# Side-chain choices for a nanobody against a cyclophilin-like fold protein

The target is a cyclophilin-like fold protein from Micrococcales.

Target sequence: MRIQLTVNGAELTGTLGEGAAARDFAALLPLTVELADFHGRERVADLPRPLDLAGEPASTTAQPGDIAHYATWDNMALFYGNQHHAAGLVRLVRLVRLGRLDDPAARVLADLPESATAIVELAD

Starting nanobody, numbered sequentially rather than by an antibody scheme: QLQLVESGGGLVQAGGSMRLSCAASRNIVYYEVGWHRQAPGKQRELVAKILGKNTEYADSVKGRFTISRDNTKNTVYLQMNSLKVEDTAVYYCAAVLFGSDTWYWGQGTQVTVSS

Predicted structure:
């Protein structure tokens, strides 16, 4: 399933996965969200409700370009760096991969201002 | 930096209930916040912790204590029910930003459970 993200004058495209969380995320679209920088590795924005996690793995690790969901805070995360691993916090944090953004999304995300409005929608 | 202030401690009879509060000086949405306790002559131990909506408890308090948070008040609570004499300790609030190694500690509040 293809998606489009419009932010700061840039148009980014990507593909959502086939898992329950990705399908449930697609059901929320279109979304207008406020992306905020988080640790210099990802941009995060709140989701309006929790996602369906049926059949999703307990947690995963994200890489640049990944579209992910922190079930811990019910947000979306767009990675432009590698996720930080805090060994003592693994049990309390849950990250679920939703999909990936196409190149050059990681560079565009890294260059955004600290806060930016984004529109996320299904694409044809 | 982050400042943490505990309140709500005091004297309570065994079987009673008490609620501790930990007020933070700034937004703590992305902080792991926990309650630790230290009884006389014992090492400090984790009692409960919360990150976002996820919680973890020490075995000795499961089913009796509940940690919760109110992010609009930058406050974390510890509801303590069915208190026992062995719960007597100084209770400390501690916090760390997710992805960081810097811990912040409150000054502690005394909880005394009498029989």
């Amino acid at each position: 399933m293809r998606i489009q993200l419009t932010v700061n004058g840039a148009e980014l495209t990507g593909t959502l996965g086939e898992g329950a969380a990705a399908r449930d995320f697609a059901a929320l679209l279109p979304l207008t969200v406020e992306l905020a920088d988080f640790h210099g590795r990802e941009r995060v924005a709140d989701l309006p409700r929790p996602l369906d996690l049926a059949g999703e793995p307990a947690s995963t690790t994200a890489q640049p370009g990944d579209i992910a969901h922190y079930a811990t805070w019910d947000n979306m995360a767009l990675f432009y760096g590698n996720q930080h691993h805090a060994a003592g916090l693994v049990r309390l944090v849950r990250l679920v991969r939703l999909g990936r953004l196409d190149d050059p999304a990681a560079r565009v995300l890294a260059d955004l201002p600290e806060s930016a409005t984004a529109i996320v929608e299904l694409a044809d | 930096q982050l400042q943490l202030v505990e309140s709500g401690g005091g004297l309570v009879q065994a079987g009673g209930s008490m609620r501790l509060s930990c007020a933070a000086s700034r937004n703590i949405v992305y902080y792991e916040v926990g309650w630790h306790r230290q009884a006389p002559g014992k090492q400090r131990e984790l009692v409960a912790k919360i990150l976002g909506k996820n919680t973890e408890y020490a075995d000795s308090v499961k089913g009796r204590f509940t940690i919760s948070r109110d992010n609009t008040k930058n406050t974390v609570y510890l509801q303590m029910n069915s208190l026992k004499v062995e719960d007597t300790a100084v209770y400390y609030c501690a916090a760390v930003l997710f992805g960081s190694d810097t811990w912040y500690w409150g000054q502690g509040t005394q909880v005394t459970v009498s029989s």

Every structure and binding effect described here is predicted by computation, not measured.

## CDR2 and CDR3

Binder Leu51 touches target Thr72, Trp73 and Leu92, while binder Phe98 meets an aromatic cluster: target Phe38, His39, Tyr70 and Trp73. How do L51F and F98T together affect recognition?

Prediction: Recognition suffers, and the starting design stays. No reliable pose emerges, so contacts cannot explain the loss.

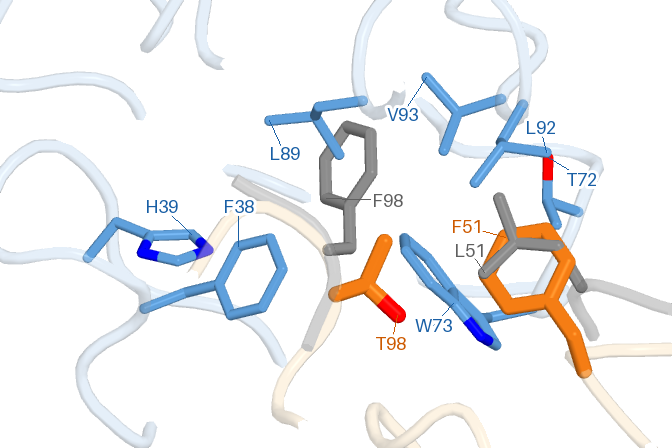
L51F and F98T, with old side chains gray, new ones orange, and target residues such as Phe38, Trp73 and Leu92 blue. Here and below, any dashes link polar atoms that lie close in one sampled model; the text goes by what most predictions agree on, which may be fewer bonds.

Binder Asn54 touches target Leu92 and hydrogen-bonds to its backbone, while binder Phe98 occupies the aromatic cluster. Is N54F with F98Y harmful or helpful?

Prediction: Very helpful, and both replacements carry forward. Phe54 rests against target Ala71, Thr72 and Leu92. Tyr98 keeps the old contacts and hydrogen-bonds to target Gln83, though binder Gly99 loses its bond to target His84. Broader packing and the added hydroxyl may both contribute.

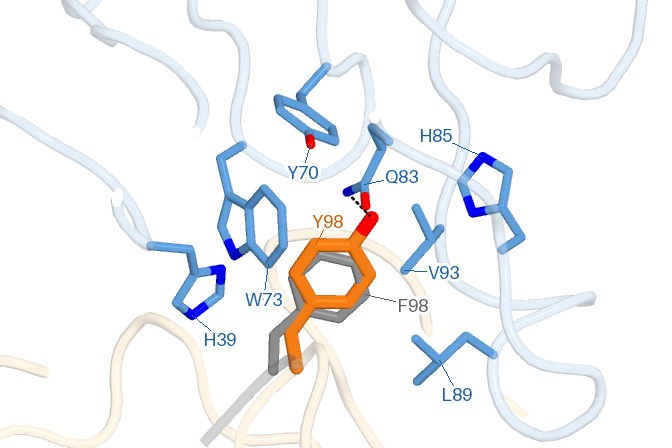
F98Y among target His39, Tyr70, Trp73 and Gln83.

Binder Tyr98 sits in the cluster, hydrogen-bonding to target His39 and Gln83. If the best design so far acquires Y98L, which way does binding move?

Prediction: Downward. Leu98 loses both bonds and contact with target Tyr70 and Leu89, probably because it is too short and lacks a hydroxyl.

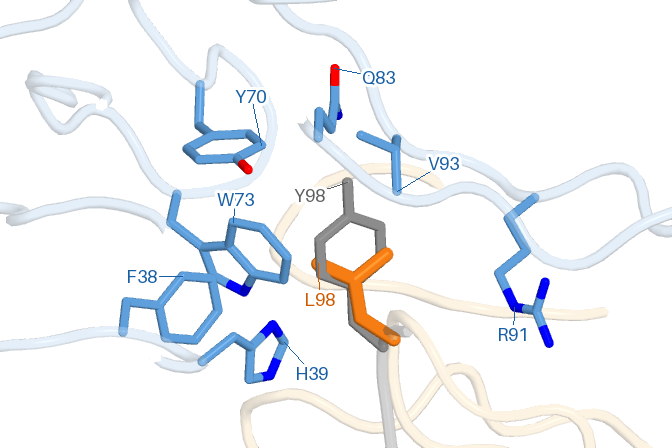
Y98L with target Phe38, His39, Tyr70 and Gln83.

Binder Phe54 covers target Ala71, Thr72 and Leu92, while binder Gly99 has no lasting contact. Is F54N with G99F beneficial?

Prediction: No, it is highly detrimental. Asn54 hydrogen-bonds to target Thr72 and Leu92, and Phe99 touches target His39. However, binder Tyr98 loses its bond to His39 and its contact with target Tyr70. The new contacts may not repay that disturbance.

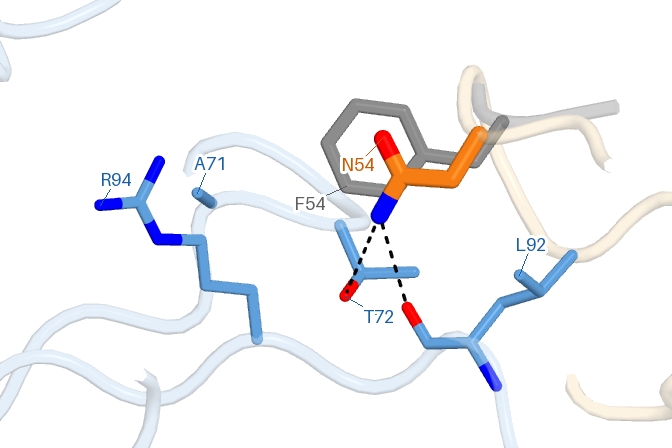
F54N beside target Ala71, Thr72 and Leu92.

## Contacts across the three loops

Binder Glu32 grazes target Leu92, and binder Gly99 has no regular partner. Does binding go down after E32W and G99I?

Prediction: Yes, sharply. The added bulk may be hard to accommodate, but there is no dependable pose to check.

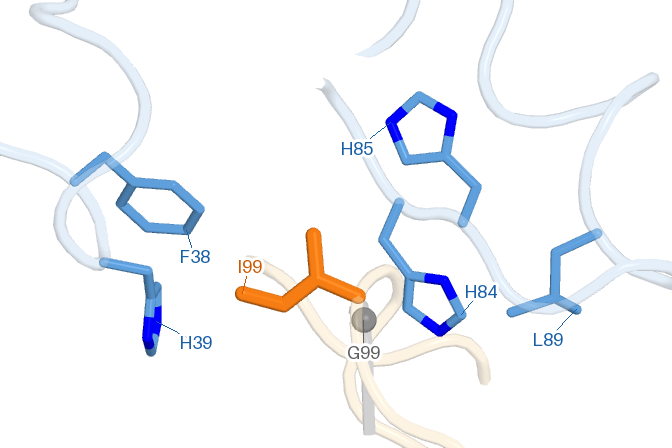
G99I near target His39, His84 and His85.

Binder Phe54 lies against target Ala71, Thr72 and Leu92, and binder Leu97 brushes target His39. Do F54L and L97F leave the target more firmly bound?

Prediction: No, much less firmly. Phe97 meets target Phe38 and His39, but Leu54 misses target Ala71, and binder Leu51 loses target Thr72 and Leu92. Looser CDR2 packing is a plausible cause.

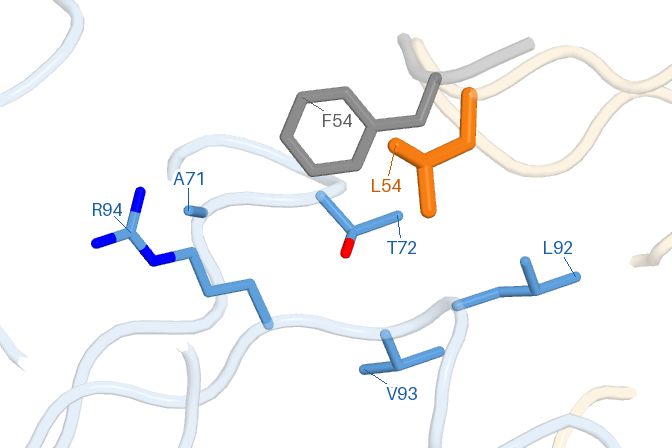
F54L with target Ala71, Thr72 and Leu92.

Binder Leu51 nestles among target Thr72, Trp73, Leu92 and Val93, while binder Gly99 lacks a stable contact. What do L51E and G99M do to recognition?

Prediction: Recognition suffers. Met99 reaches target His39, but Glu51 loses Thr72 and brings a charge into largely nonpolar surroundings, which is probably costly.

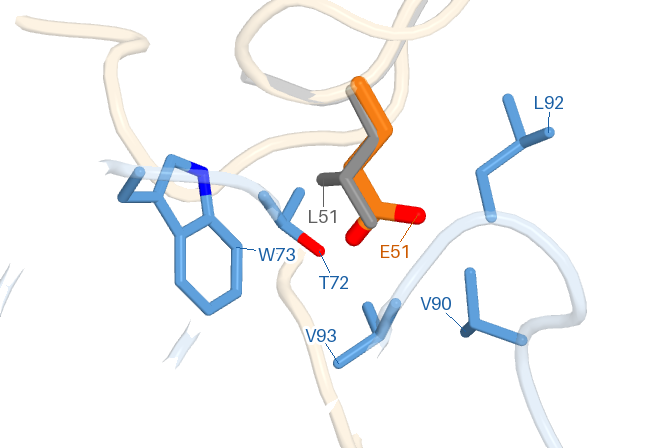
L51E among target Thr72, Trp73, Leu92 and Val93.

Binder Gly52 only skims target Thr72 and Trp73. Does G52E help or harm?

Prediction: It does great harm. The mutant cannot be placed with confidence, so the cause is uncertain, but this spot may need glycine's small size or flexibility.

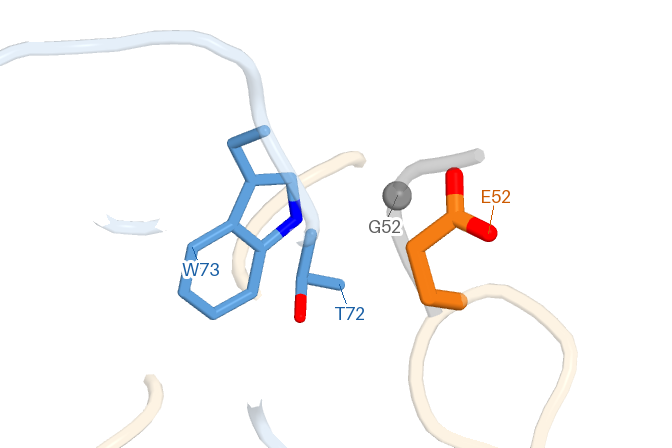
G52E beside target Thr72 and Trp73.

## CDR1 around target Trp73

Binder Tyr30 leans on target Phe38 and Trp73. Which way does binding move with Y30R?

Prediction: Steeply downward. Arg30 touches the same residues, so contacts alone do not explain the drop. A flexible, charged chain may suit these rings less than another ring does.

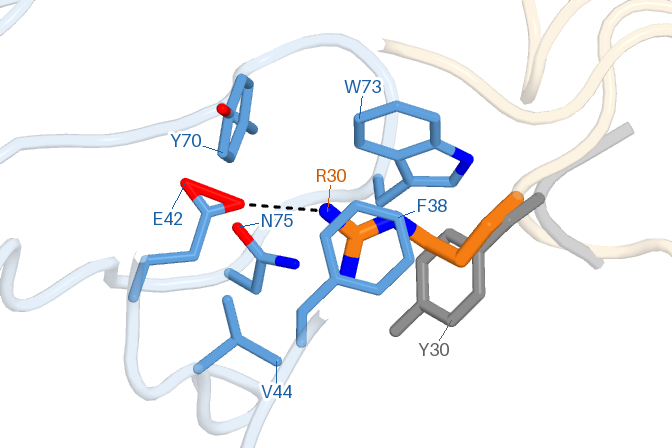
Y30R with target Phe38, Trp73 and Asn75.

Can Y30M, replacing that same binder ring against target Phe38 and Trp73, be considered beneficial?

Prediction: No, it is detrimental. Met30 also keeps both contacts, suggesting that hydrophobicity alone cannot substitute for tyrosine's flat ring.

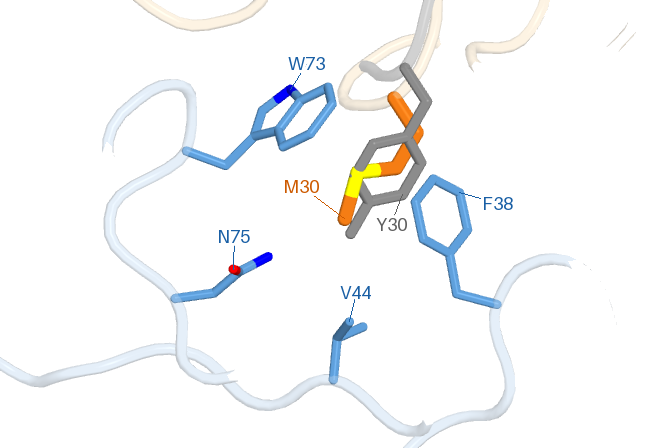
Y30M with target Phe38, Val44 and Trp73.

Binder Val29 hydrogen-bonds through its backbone to target Trp73. Does binding fall after V29K?

Prediction: No, it rises, and V29K joins the best design so far. Lys29 keeps the backbone bond and adds a salt bridge to target Asp46, the likely source of the gain.

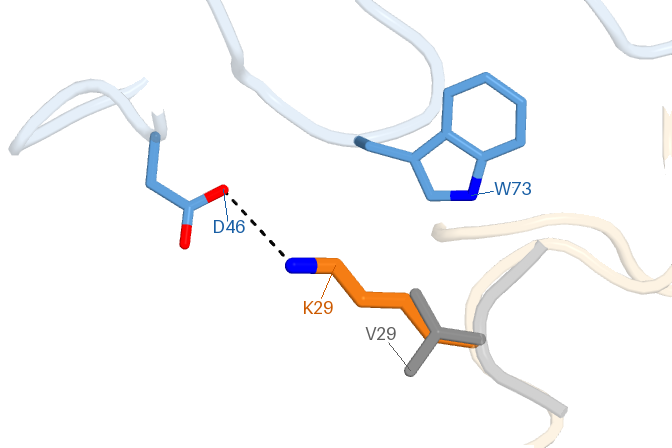
V29K with target Asp46 and Trp73.

## CDR2 and the neighbouring loops

Binder Lys49 touches target Leu92 and lies near the similarly charged target Arg91. Binder Trp103 has no persistent contact. Do K49V and W103R hold the target more firmly?

Prediction: No, about as firmly, and neither is kept. Val49 still touches Leu92, and Arg103 finds no steady partner. The like-charge pairing may therefore cost little.

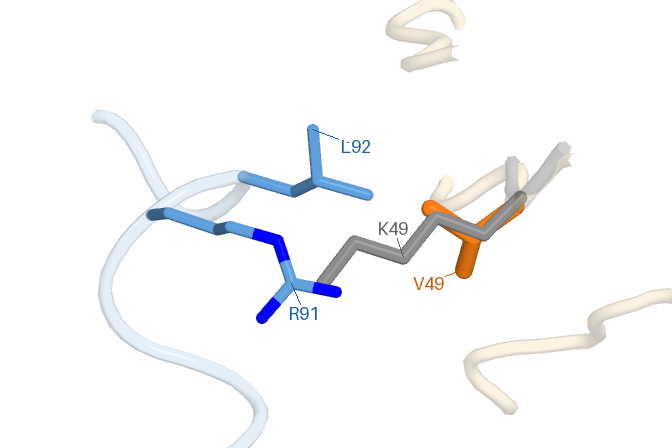
K49V beside target Arg91 and Leu92.

Binder Tyr30 meets target Phe38 and Trp73, while binder Leu51 contacts target Thr72, Trp73, Val90, Leu92 and Val93. How does recognition respond to Y30R with L51N?

Prediction: It suffers badly. Arg30 keeps its neighbours, while Asn51 hydrogen-bonds to Trp73 but loses both valines. Y30R is very damaging alone, so the share due to L51N is unclear.

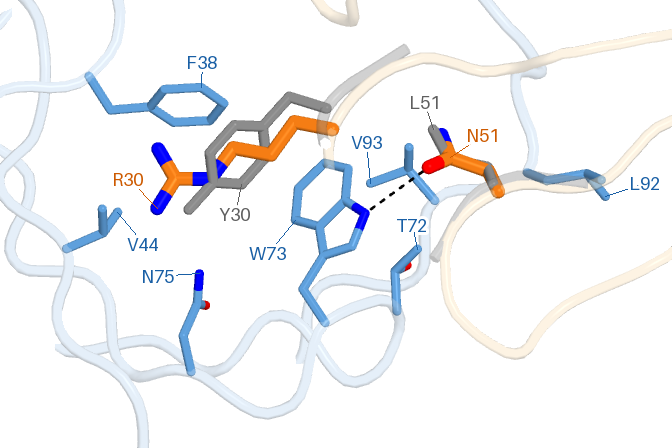
Y30R and L51N with target Phe38, Trp73 and Leu92.

The same binder residues, Tyr30 and Leu51, both rest on target Trp73. Is Y30L with L51I harmful or helpful?

Prediction: Very harmful. Leu30 retains target Phe38 and Trp73, but Ile51 keeps only target Trp73 and Leu92, and binder Phe54 loses target Ala71. Shape seems to matter even among nonpolar side chains.

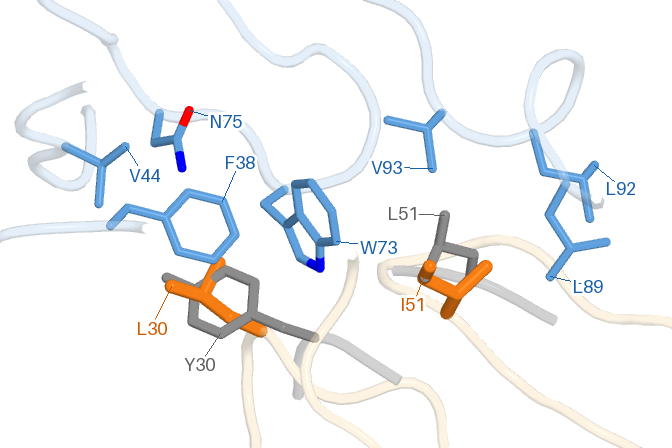
Y30L and L51I with target Phe38, Trp73 and Leu92.

Binder Glu56 forms a salt bridge with target Arg91. In which direction does E56R move binding?

Prediction: Far downward. The nanobody adopts a different pose, with Arg56 meeting target Asp46 and Trp73. Reversing the charge facing Arg91 probably destabilises the original arrangement.

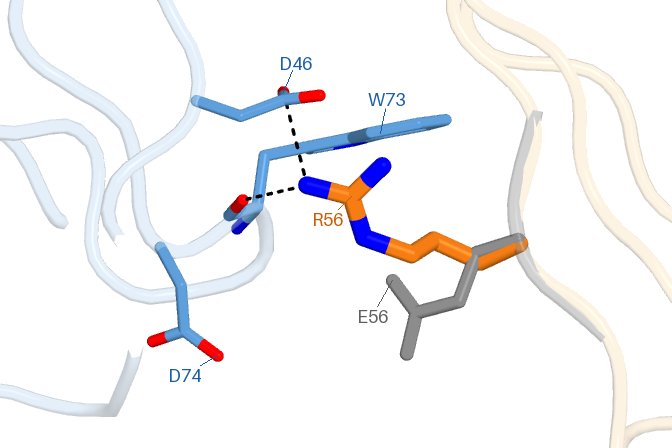
E56R with target Asp46, Trp73 and Asp74, the earlier binder overlaid on the mutant's pose.

Binder Lys29 pairs with target Asp46, and binder Phe54 covers target Ala71, Thr72 and Leu92. Does K29R with F54N benefit engagement?

Prediction: No, it is strongly detrimental. Arg29 preserves the salt bridge, whereas Asn54 trades the ring's packing for a hydrogen bond to Leu92's backbone. That trade is the likelier cause, though it is not tested alone.

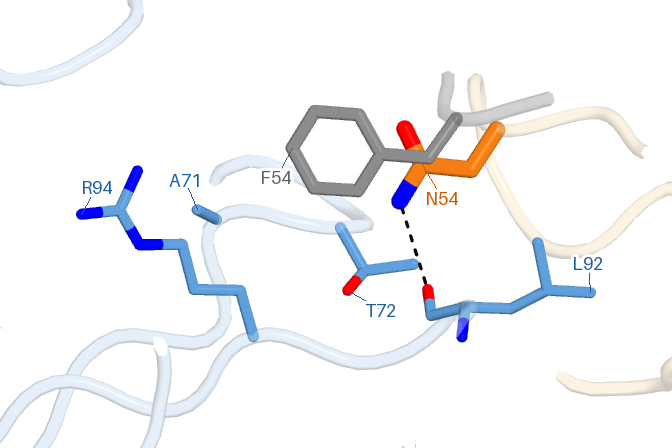
F54N near target Ala71, Thr72, Leu92 and Arg94.

Binder Lys53 makes a backbone hydrogen bond with target Thr72 and a salt bridge with target Asp74. Next to it, Phe54 spans target Ala71, Thr72 and Leu92. Does binding drop with K53R and F54V?

Prediction: Yes, greatly. Arg53 keeps both polar links, but Val54 scarcely reaches the target, and binder Tyr98 loses target Tyr70 and Gln83. Valine may be too small here.

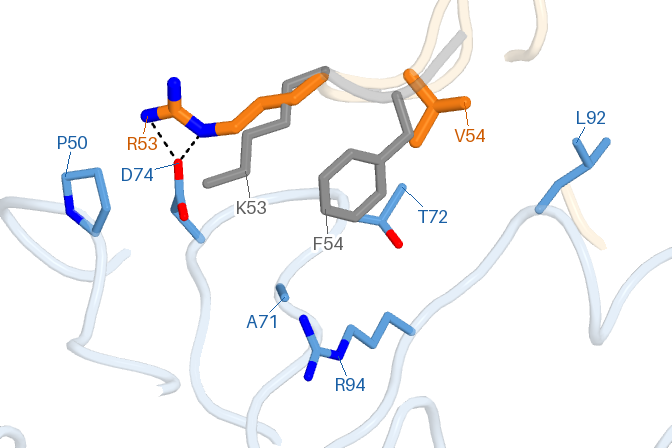
K53R and F54V with target Thr72, Asp74 and Leu92.

Binder Tyr30 contacts target Phe38 and Trp73, and binder Lys53 pairs with target Asp74. Is the target held more firmly after Y30E and K53D?

Prediction: No, far less firmly, and no trustworthy pose results. Losing a ring and repelling Asp74 are possible reasons.

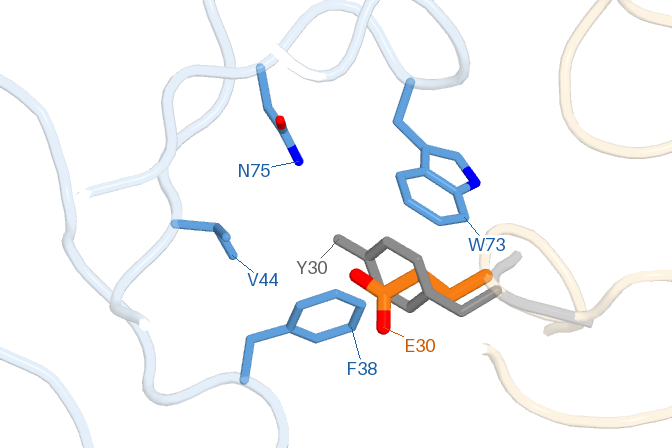
Y30E near target Phe38, Val44 and Trp73.

Binder Phe54 covers the patch around target Thr72, and binder Tyr98 fills the aromatic cluster. How do F54V and Y98T affect recognition?

Prediction: Recognition suffers severely. Val54 touches only target Leu92. Thr98 keeps the backbone bond to target His39 but packs only against target Trp73 and Leu89. Both replacements probably leave too much surface uncovered.

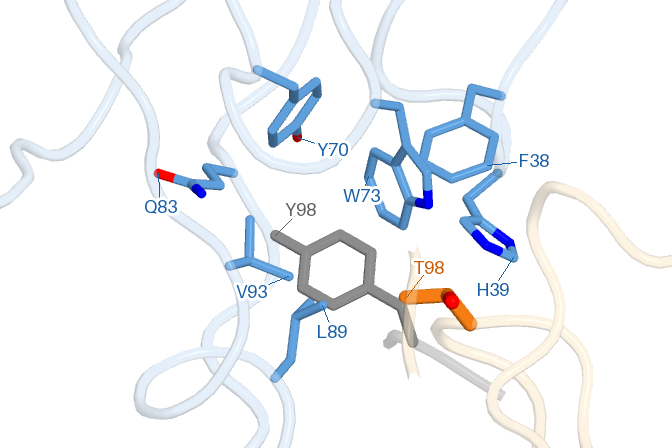
Y98T among target Phe38, His39, Trp73 and Leu89.

## The whole interface

The best design overall carries V29K, N54F and F98Y. It is predicted to bind far better than the start, with moderate confidence in its modelled interface.

Final sequence: QLQLVESGGGLVQAGGSMRLSCAASRNIKYYEVGWHRQAPGKQRELVAKILGKFTEYADSVKGRFTISRDNTKNTVYLQMNSLKVEDTAVYYCAAVLYGSDTWYWGQGTQVTVSS

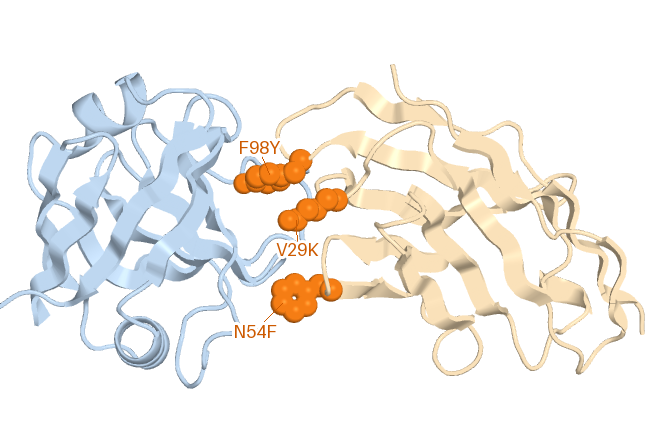
The final complex, with the target pale blue, the binder pale orange and the side chains from V29K, N54F and F98Y as orange spheres.

The predictions favor aromatic binder residues at three positions: Tyr30 against target Phe38 and Trp73, Tyr98 in the aromatic cluster within reach of target Gln83, and Phe54 over target Ala71, Thr72 and Leu92. They also favor a nonpolar leucine at binder position 51 and glycine at 52. Evidence for positions 51 and 54 comes only from paired replacements.

Around this core, the favored design matches charges: binder Lys29 with target Asp46, binder Glu56 with target Arg91 and, less directly tested, binder Lys53 with target Asp74.

The predictions argue against reversing those charges, swapping the rings for non-aromatic side chains, or making position 51 polar. Bulk at binder position 99 also fares poorly, though always alongside another replacement.